The target is the toxin-antitoxin biofilm protein TabA from Botrimarina, or possibly one domain of it.

Target sequence: MILTTLDDLARYACLGPNFAKAIEWARGADWAALTPGKHPIDGERLFLICETMTPRPLGPETVWEAHDRYADIQCLLEGAERMGWTPRTDDLPVRTPYDAATDKVFYDPEKIRGEWFDFRPGQVMFFFPEDAHAPCVAPESPAPVKRAVFKVRLD

Starting minibinder: QTAEEVVAAYERAQRLMFDDPDATADELVDAALEFRRLHRGLNPPPPEGMTAEELLKEFKEAFGSAWEQAPFPEELDRFLLEALRRRQ

Here is the predicted structure of the unmutated complex.
């Protein structure tokens, strides 16, 4: 897992060609003009999901997930959220088995403690297959967020 | 289409899907398809001949975290999939 900022993304272009493309796209982006939905950048190799929504408080509906084929570059653009993280190990309690069609596995949120971060506008988190994460959890005072997630196919 | 129209359609679809217990499956599909129509007006042309399953996957990607945090996400999946299949 990497925690960084939009301004510091260039340091991570060396992770691979699809990461370099994501970071170049981010450098030129007009974030205020970005609309919700899926934005292809390079077919299935690289795309962006923009969401505007109000996160739910930590609870039984909290989603813990991981991916096998894509890395996430999660950018918070507006609002505030809390982000959960834990190393992905064989001991994590699977709730929904990995599905190759969605590239997602889901874990039982009641059985994960995790590390929790206050995610602020301009911050960026990278999640790799070794990272389980609980995105988009409300802070003490829930409010709308605008978030962008690059889906970066691992070579 | 304008970016404002896309945002309004997205927000309407979210309210119907996640905040309105009385919304019918047809209302949800109509709102999601209207969002999709406006969004594609701002983006490259979609693939032709999408199945109901491919459309549902596209909606789940576009509405992302809110869908996954829904109280009964598998029920929402089936609810929308049935309505999408009736239109094909």
């Amino acid at each position: 897992m990497i925690l960084t900022t939009l301004d510091d993304l260039a340091r991570y272009a060396c992770l691979g060609p699809n990461f370099a493309k994501a970071i170049e796209w981010a450098r030129g982006a007009d974030w205020a003009a970005l609309t919700p939905g899926k934005h292809p950048i390079d077919g299935e190799r690289l795309f962006l999901i923009c969401e505007t929504m109000t996160p739910r408080p930590l609870g039984p509906e909290t989603v813990w997930e991981a991916h096998d084929r894509y890395a996430d570059i999660q950018c918070l653009l507006e609002g505030a959220e809390r982000m959960g993280w834990t190393p992905r190990t064989d001991d994590l309690p699977v709730r929904t088995p990995y599905d190759a069609a969605t590239d997602k596995v889901f874990y039982d949120p009641e059985k994960i403690r995790g590390e929790w971060f206050d995610f602020r506008p301009g911050q960026v988190m990278f999640f790799f297959p070794e990272d389980a994460h609980a995105p988009c959890v409300a802070p003490e005072s829930p409010a709308p967020v605008k978030r962008a997630v690059f889906k970066v196919r691992l070579d | 289409q304008t970016a404002e129209e896309v945002v309004a359609a997205y927000e309407r679809a979210q309210r119907l899907m996640f905040d309105d217990p009385d919304a019918t499956a047809d209302e949800l599909v109509d709102a999601a398809l209207e969002f999709r129509r406006l969004h594609r007006g701002l983006n490259p042309p979609p693939p032709e001949g999408m199945t109901a399953e491919e459309l549902l996957k596209e909606f789940k990607e576009a509405f992302g975290s809110a869908w996954e945090q829904a109280p009964f996400p598998e029920e929402l999946d089936r609810f929308l999939l049935e309505a999408l299949r009736r239109r094909q």

All structures and changes in binding described here come from computation, not from measurement.

## Step 1: Positions 39, 65, 68 and 69

The binder takes His39 to Glu, Ser65 to Thr, Glu68 to Ser and Gln69 to Lys. On the target, these residues hydrogen-bond to the Pro36 and Lys38 backbone (His39), Glu51 and Arg147 (Ser65), and the Arg56 and Cys136 backbone (Gln69), while Glu68 forms a salt bridge with Lys104.

As a result, predicted affinity decreases sharply. The binder's Thr65 keeps its bonds, but Glu39 and Lys69 only graze the target and Ser68 loses the salt bridge. Any of these losses could be responsible.

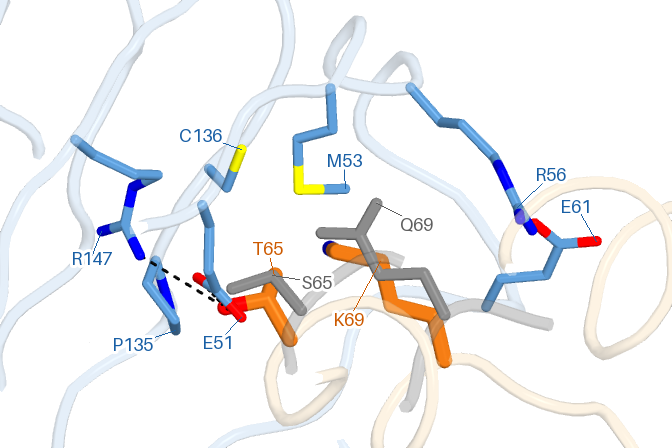
Ser65 to Thr and Gln69 to Lys near the target's Glu51, Arg56 and Arg147, with old side chains gray, new ones orange and target residues blue. In every panel, a dashed line is a polar contact in that particular model; the discussion ignores those that don't recur across predictions.

## Step 2: Positions 7 and 42

The swaps are Val7 to Thr in helix 1 and Leu42 to Ile in helix 2. The old residues just brush the target's Pro36 and Thr35, respectively.

Carrying both, the modelled complex appears more stable, and this becomes the working design. Thr7 packs against the target's Pro36, while Ile42 stays marginal. The binder's Glu11 also gains a hydrogen bond to the target's Thr52, so helix 1 may sit more snugly, though neither swap is tested alone.

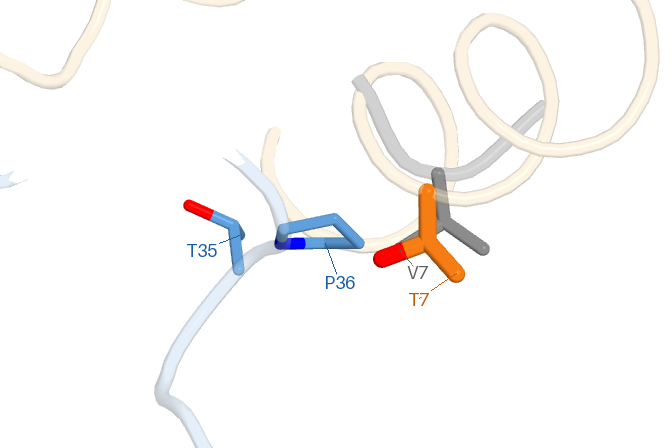
Val7 to Thr beside the target's Thr35 and Pro36.

## Step 3: Position 10

The swap is Tyr10 to Met, in helix 1. The tyrosine rests against the target's Pro36 and Thr52.

This makes predicted binding much weaker. Methionine keeps only the proline contact, and the binder's Glu11 and Gly64 lose hydrogen bonds. A broad, rigid ring probably spans the target's loop and strand better than a flexible chain.

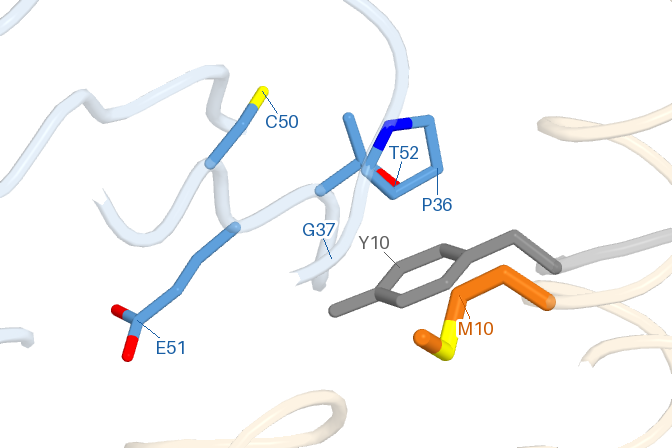
Tyr10 to Met near the target's Pro36 and Thr52.

## Step 4: Position 39

The swap is His39 to Phe, in helix 2. The histidine lies on the target's Gly37 and hydrogen-bonds to the backbone on either side.

Against the working design, the variant is predicted to bind tighter, and it takes over. Phe39 gives up those bonds but packs on the target's Pro36, Gly37 and His39. Glycine leaves the backbone exposed, and covering it with a flat, nonpolar ring seems worth more than the bonds.

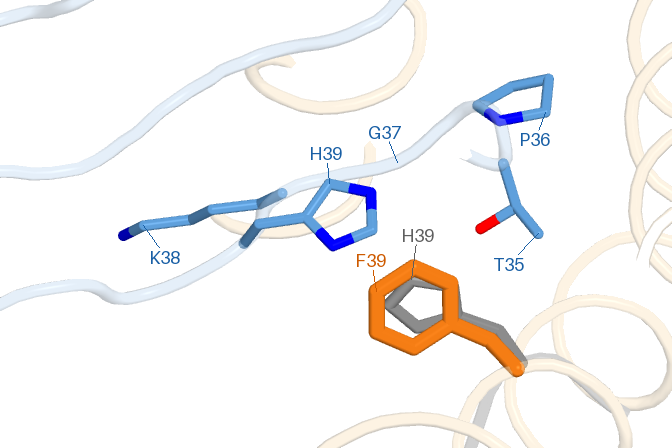
His39 to Phe at the target's Pro36, Gly37 and His39.

## Step 5: Positions 11 and 14

Helix 1 takes Glu11 to Arg and Gln14 to Phe. Both old residues hydrogen-bond to the target's Thr52, the glutamine reaching its backbone and also touching Met53.

With these swaps, the modelled association deteriorates badly. Arg11 still bonds to the target's Thr52, but Phe14 keeps only the Met53 contact. The missing backbone bond is a plausible cause, as is the charge reversal.

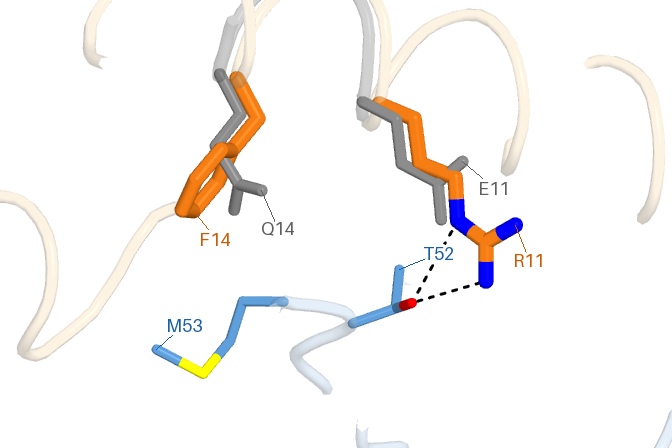
Glu11 to Arg and Gln14 to Phe by the target's Thr52 and Met53.

## Step 6: Positions 25, 28, 39 and 65

The binder takes Ala25 to Pro, Leu28 to Met, Phe39 to His and Ser65 to Thr. The first two have no lasting target contact; Phe39 covers the target's Gly37 loop, and Ser65 bonds to its Glu51 and Arg147.

Computed affinity decreases. The binder's Thr65 preserves its contacts, while the restored histidine no longer packs on the target's Pro36 or His39. Undoing step 4 is the likeliest cause.

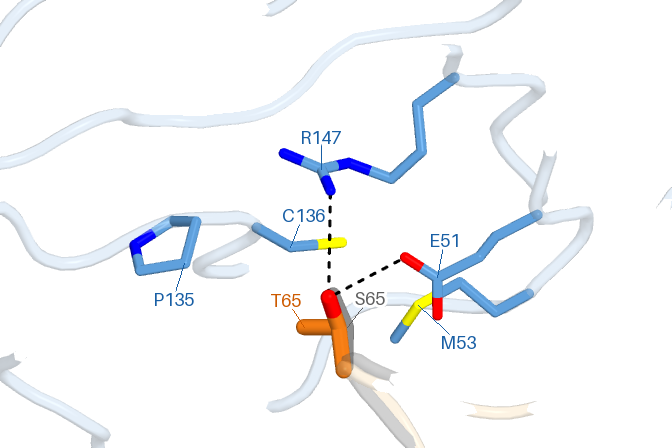
Ser65 to Thr near the target's Glu51 and Arg147.

## Step 7: Positions 11, 14, 63 and 68

The swaps are Glu11 to Lys, Gln14 to Ile, Phe63 to His and Glu68 to Leu. The first two old residues bond to the target's Thr52, Phe63 grazes its Glu51, and Glu68 pairs with its Lys104.

The predicted complex appears far less stable than the working design's. The binder has no reliable placement, so new contacts cannot be read. Isoleucine and leucine could not supply the polar links they replace, which may contribute.

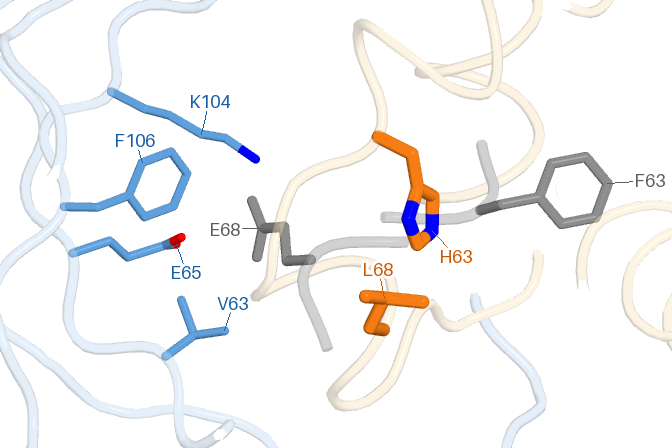
Glu68 to Leu and Phe63 to His, overlaid on the earlier pose, with the target's Val63, Glu65, Lys104 and Phe106.

## Step 8: Positions 3, 15, 28 and 68

The binder takes Ala3 to Pro, Arg15 to Glu, Leu28 to Arg and Glu68 to Asp. Only Glu68, in helix 4, has substantial contacts: it pairs with the target's Lys104 and touches Phe106, close to the like-charged Glu65.

These swaps make predicted binding stronger, and all enter the working design. Asp68 keeps the salt bridge and adds packing against the target's Val63 and Lys104; the other three remain peripheral. The shorter acid may fit better, but it cannot be credited separately.

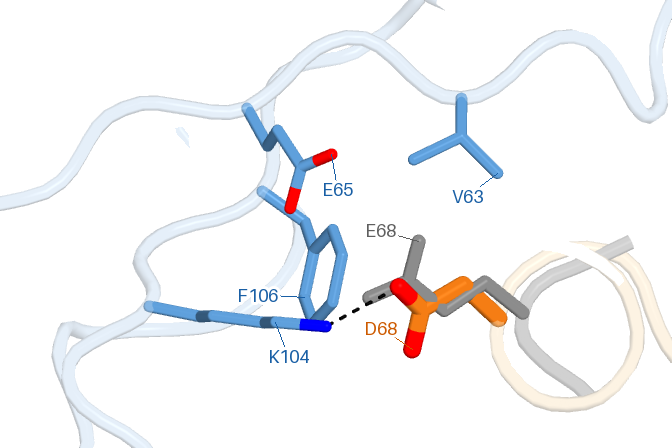
Glu68 to Asp among the target's Val63, Glu65, Lys104 and Phe106.

## Step 9: Positions 19, 39, 68 and 69

The swaps are Asp19 to Pro, Phe39 to Tyr, Asp68 to Ser and Gln69 to Asn. In order, the old residues graze the target's Arg56, cover its Gly37 loop, pair with its Lys104 and bond to its Cys136 backbone.

The variant is predicted to bind far more weakly. Tyr39 makes no steady contact, Ser68 offers the target's Lys104 only a hydrogen bond, and Asn69 bonds to its Arg56 instead. Several anchors apparently loosen together.

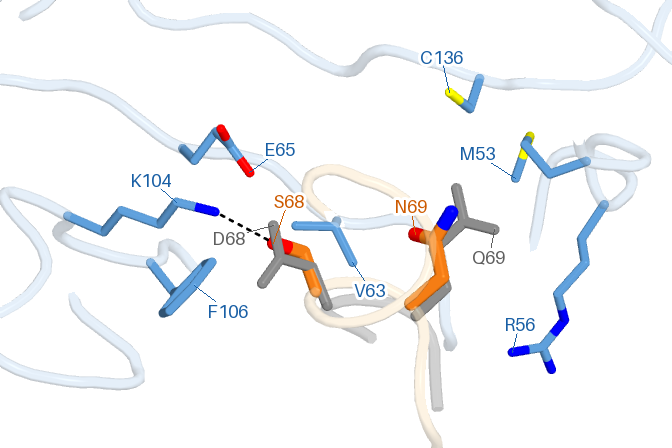
Asp68 to Ser and Gln69 to Asn near the target's Arg56, Lys104 and Cys136.

## Step 10: Positions 35 and 65

The binder takes Phe35 to Trp and Ser65 to Thr. Phe35 leans on the target's Pro36, and Ser65 bonds to its Glu51 and Arg147.

The modelled association seems to hold, and the working design stays. Trp35 hydrogen-bonds to the target's Pro36 backbone and packs on its Gly37, while Thr65 retains its bonds. The traded contacts may be of similar value.

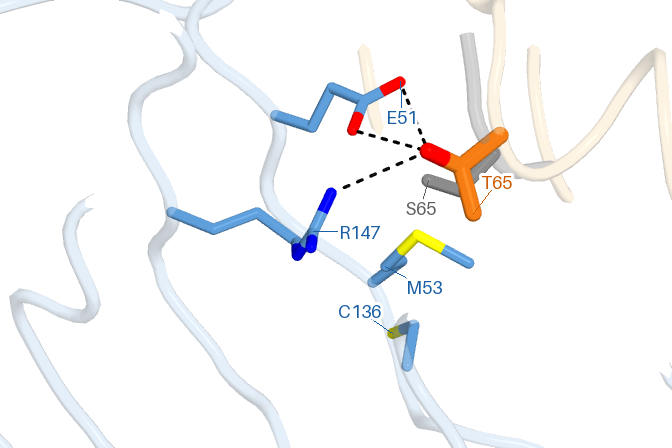
Ser65 to Thr with the target's Glu51, Met53, Cys136 and Arg147.

## Step 11: Positions 10 and 61

The swaps are Tyr10 to Trp and Glu61 to Gly. Tyr10 spans the target's Pro36, Glu51 and Thr52; Glu61, in helix 3, pairs with its Lys38 and packs on its Phe47.

Predicted affinity drops. Trp10 touches the same partners, but Gly61 loses both the salt bridge and the packing. Glycine also tends to destabilize helices, making it the stronger suspect.

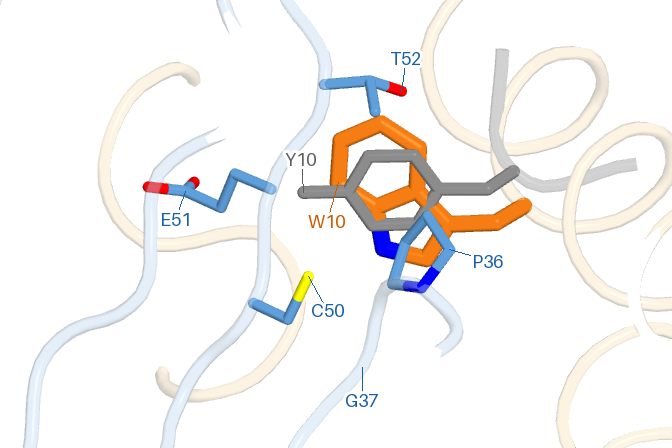
Tyr10 to Trp near the target's Pro36, Glu51 and Thr52.

## Step 12: Positions 6, 18, 39 and 62

The binder takes Val6 to Phe, Phe18 to Tyr, Phe39 to Tyr and Ala62 to Leu. Val6 touches the target's Thr35, Phe18 skims its Arg56, and Phe39 and Ala62 both lie against its Gly37.

Carrying these swaps, the computed complex appears much less stable. No dependable binding arrangement emerges. Every swap adds bulk, mostly around one target loop, so crowding is a reasonable guess.

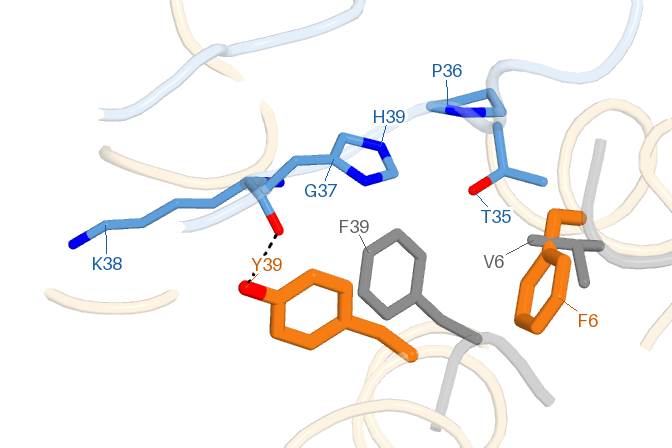
Phe39 to Tyr and Val6 to Phe along the target's Thr35 to His39.

## Step 13: Positions 18 and 39

The swaps are Phe18 to Met and Phe39 to Val. Phe18 hardly meets the target's Arg56, whereas Phe39 covers its Gly37 loop.

The pair makes predicted binding far weaker. Met18 remains marginal, Val39 loses steady contact, and the binder's Tyr10 and Phe35 shed packing too. Valine is probably too short, suggesting that hydrophobicity alone is not enough.

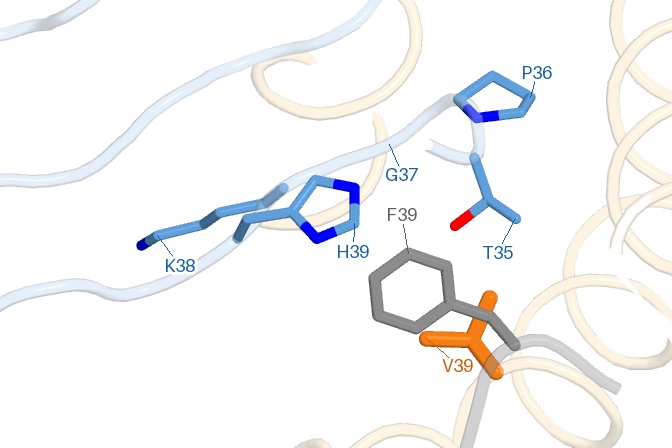
Phe39 to Val beside the target's Pro36, Gly37 and His39.

## Step 14: Position 43

The swap is Asn43 to Glu, in the loop after helix 2. The asparagine hydrogen-bonds to the target's Thr35.

Compared with the working design, the variant is expected to bind more weakly. Glu43 finds no stable partner, and the binder's Glu61 and Ala62 lose packing. The short, neutral amide may help hold this edge in place.

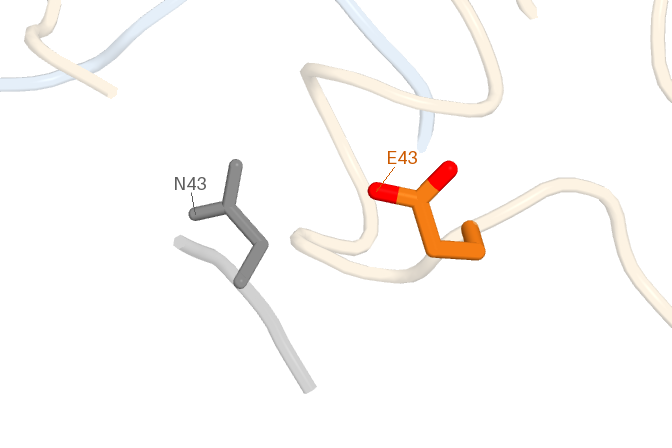
Asn43 to Glu, with the old binder overlaid on the new pose and no target residue close enough to draw.

## Step 15: Positions 10, 11, 61 and 68

The binder takes Tyr10 to Trp, Glu11 to Asn, Glu61 to Gln and Asp68 to Trp. The first two old residues contact the target's Thr52; the others pair with its Lys38 and Lys104, respectively.

With these swaps, the predicted association deteriorates severely. Trp10 and Asn11 bond to the target's Thr52, Gln61 bonds to its Lys38, and Trp68 packs on its Lys104 and Phe106. Both salt bridges vanish, however, and neutral contacts may be poor substitutes.

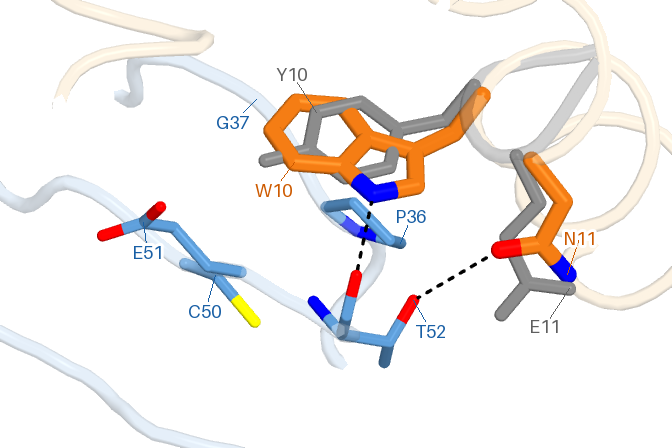
Tyr10 to Trp and Glu11 to Asn near the target's Pro36, Glu51 and Thr52.

## Step 16: Positions 35, 39, 42 and 68

The swaps are Phe35 to Tyr, Phe39 to Gln, Ile42 to Leu and Asp68 to Ser. The phenylalanines pack on the target's Pro36, Ile42 grazes its Thr35, and Asp68 pairs with its Lys104.

Computed affinity falls steeply. Tyr35 adds a hydrogen bond to the target's Pro36 backbone, but Gln39 only skims that loop, Leu42 loses touch, and Ser68 has no salt bridge. Losing the ring and the charge probably outweighs the gain.

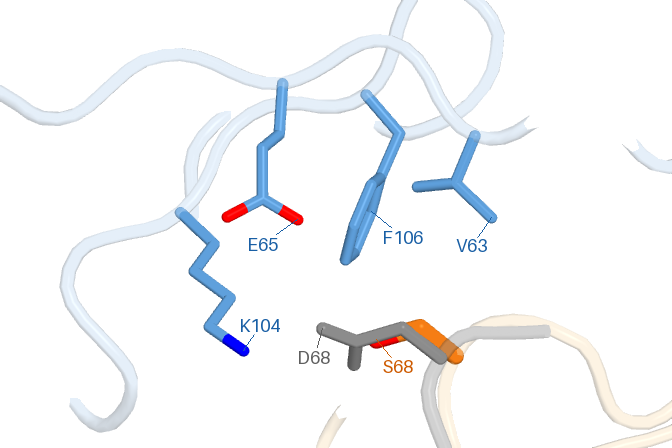
Asp68 to Ser near the target's Val63, Lys104 and Phe106.

## Step 17: Position 65

The swap is Ser65 to Thr alone, in helix 4. The serine bonds to the target's Glu51 and Arg147 and touches its Cys136.

The modelled complex appears about as stable as before, and the swap is not kept. Thr65 still bonds to the target's Glu51 and now packs on Met53, though the Arg147 bond and Cys136 contact lapse. Either small hydroxyl residue seems to serve, so this swap is unlikely to explain steps 1 and 6.

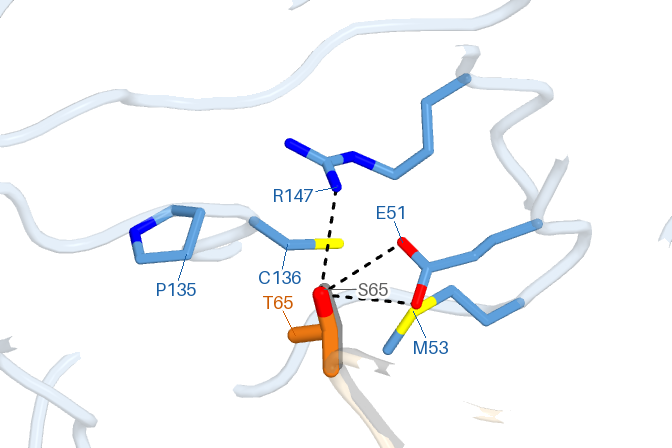
Ser65 to Thr among the target's Glu51, Met53 and Arg147.

## Step 18: Position 66

The swap is Ala66 to Leu, also in helix 4. The alanine scarcely reaches the target's Met53.

This makes predicted binding essentially no different, so the working design stands. Leu66 packs on that methionine, but the binder's Ser65 and Gln69 each lose a hydrogen bond, perhaps cancelling the gain.

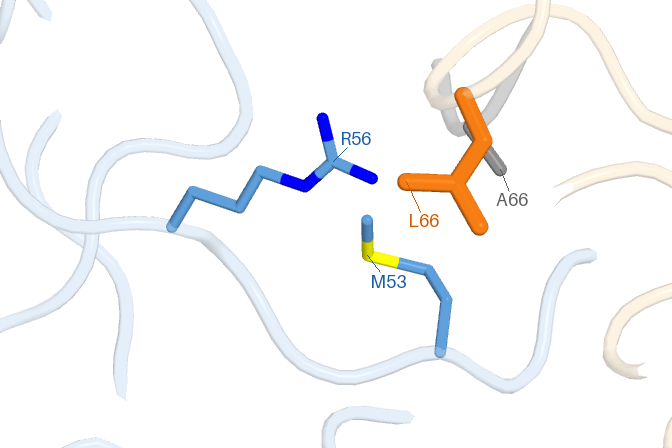
Ala66 to Leu beside the target's Met53 and Arg56.

## What the predictions favor

The best design combines steps 2, 4 and 8, and is predicted to bind far better than the starting one.

Final sequence: QTPEEVTAAYERAQELMFDDPDATADERVDAALEFRRLFRGINPPPPEGMTAEELLKEFKEAFGSAWDQAPFPEELDRFLLEALRRRQ

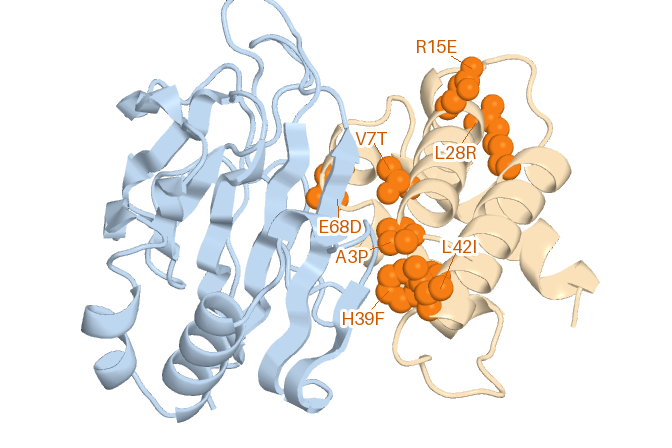
The whole final complex, with the target pale blue, the binder pale orange and side chains that differ from the start as orange spheres.

The predictions favor covering the target's loop around Pro36 and Gly37 with the binder's aromatic rings. The clearest evidence is for Phe at 39 over His, and Tyr at 10 over Met; position 35 appears to accept Phe or Trp. Beside that loop, the binder's Asn43 is preferred to Glu.

Elsewhere, the favored chemistry is polar. The binder's Glu11 and Gln14 bond to the target's Thr52, Ser or Thr at 65 to its Glu51, and Gln69 to its Cys136 backbone. Acids at binder positions 61 and 68 meet the target's Lys38 and Lys104. Except at 65, support for these choices comes from combined swaps and is less certain.

The models argue against removing those acids, adding bulk at several places around the loop at once, or replacing the binder's Phe39: every variant with Tyr, Val, Gln or Glu there is predicted to bind much more weakly, though each carries other swaps too.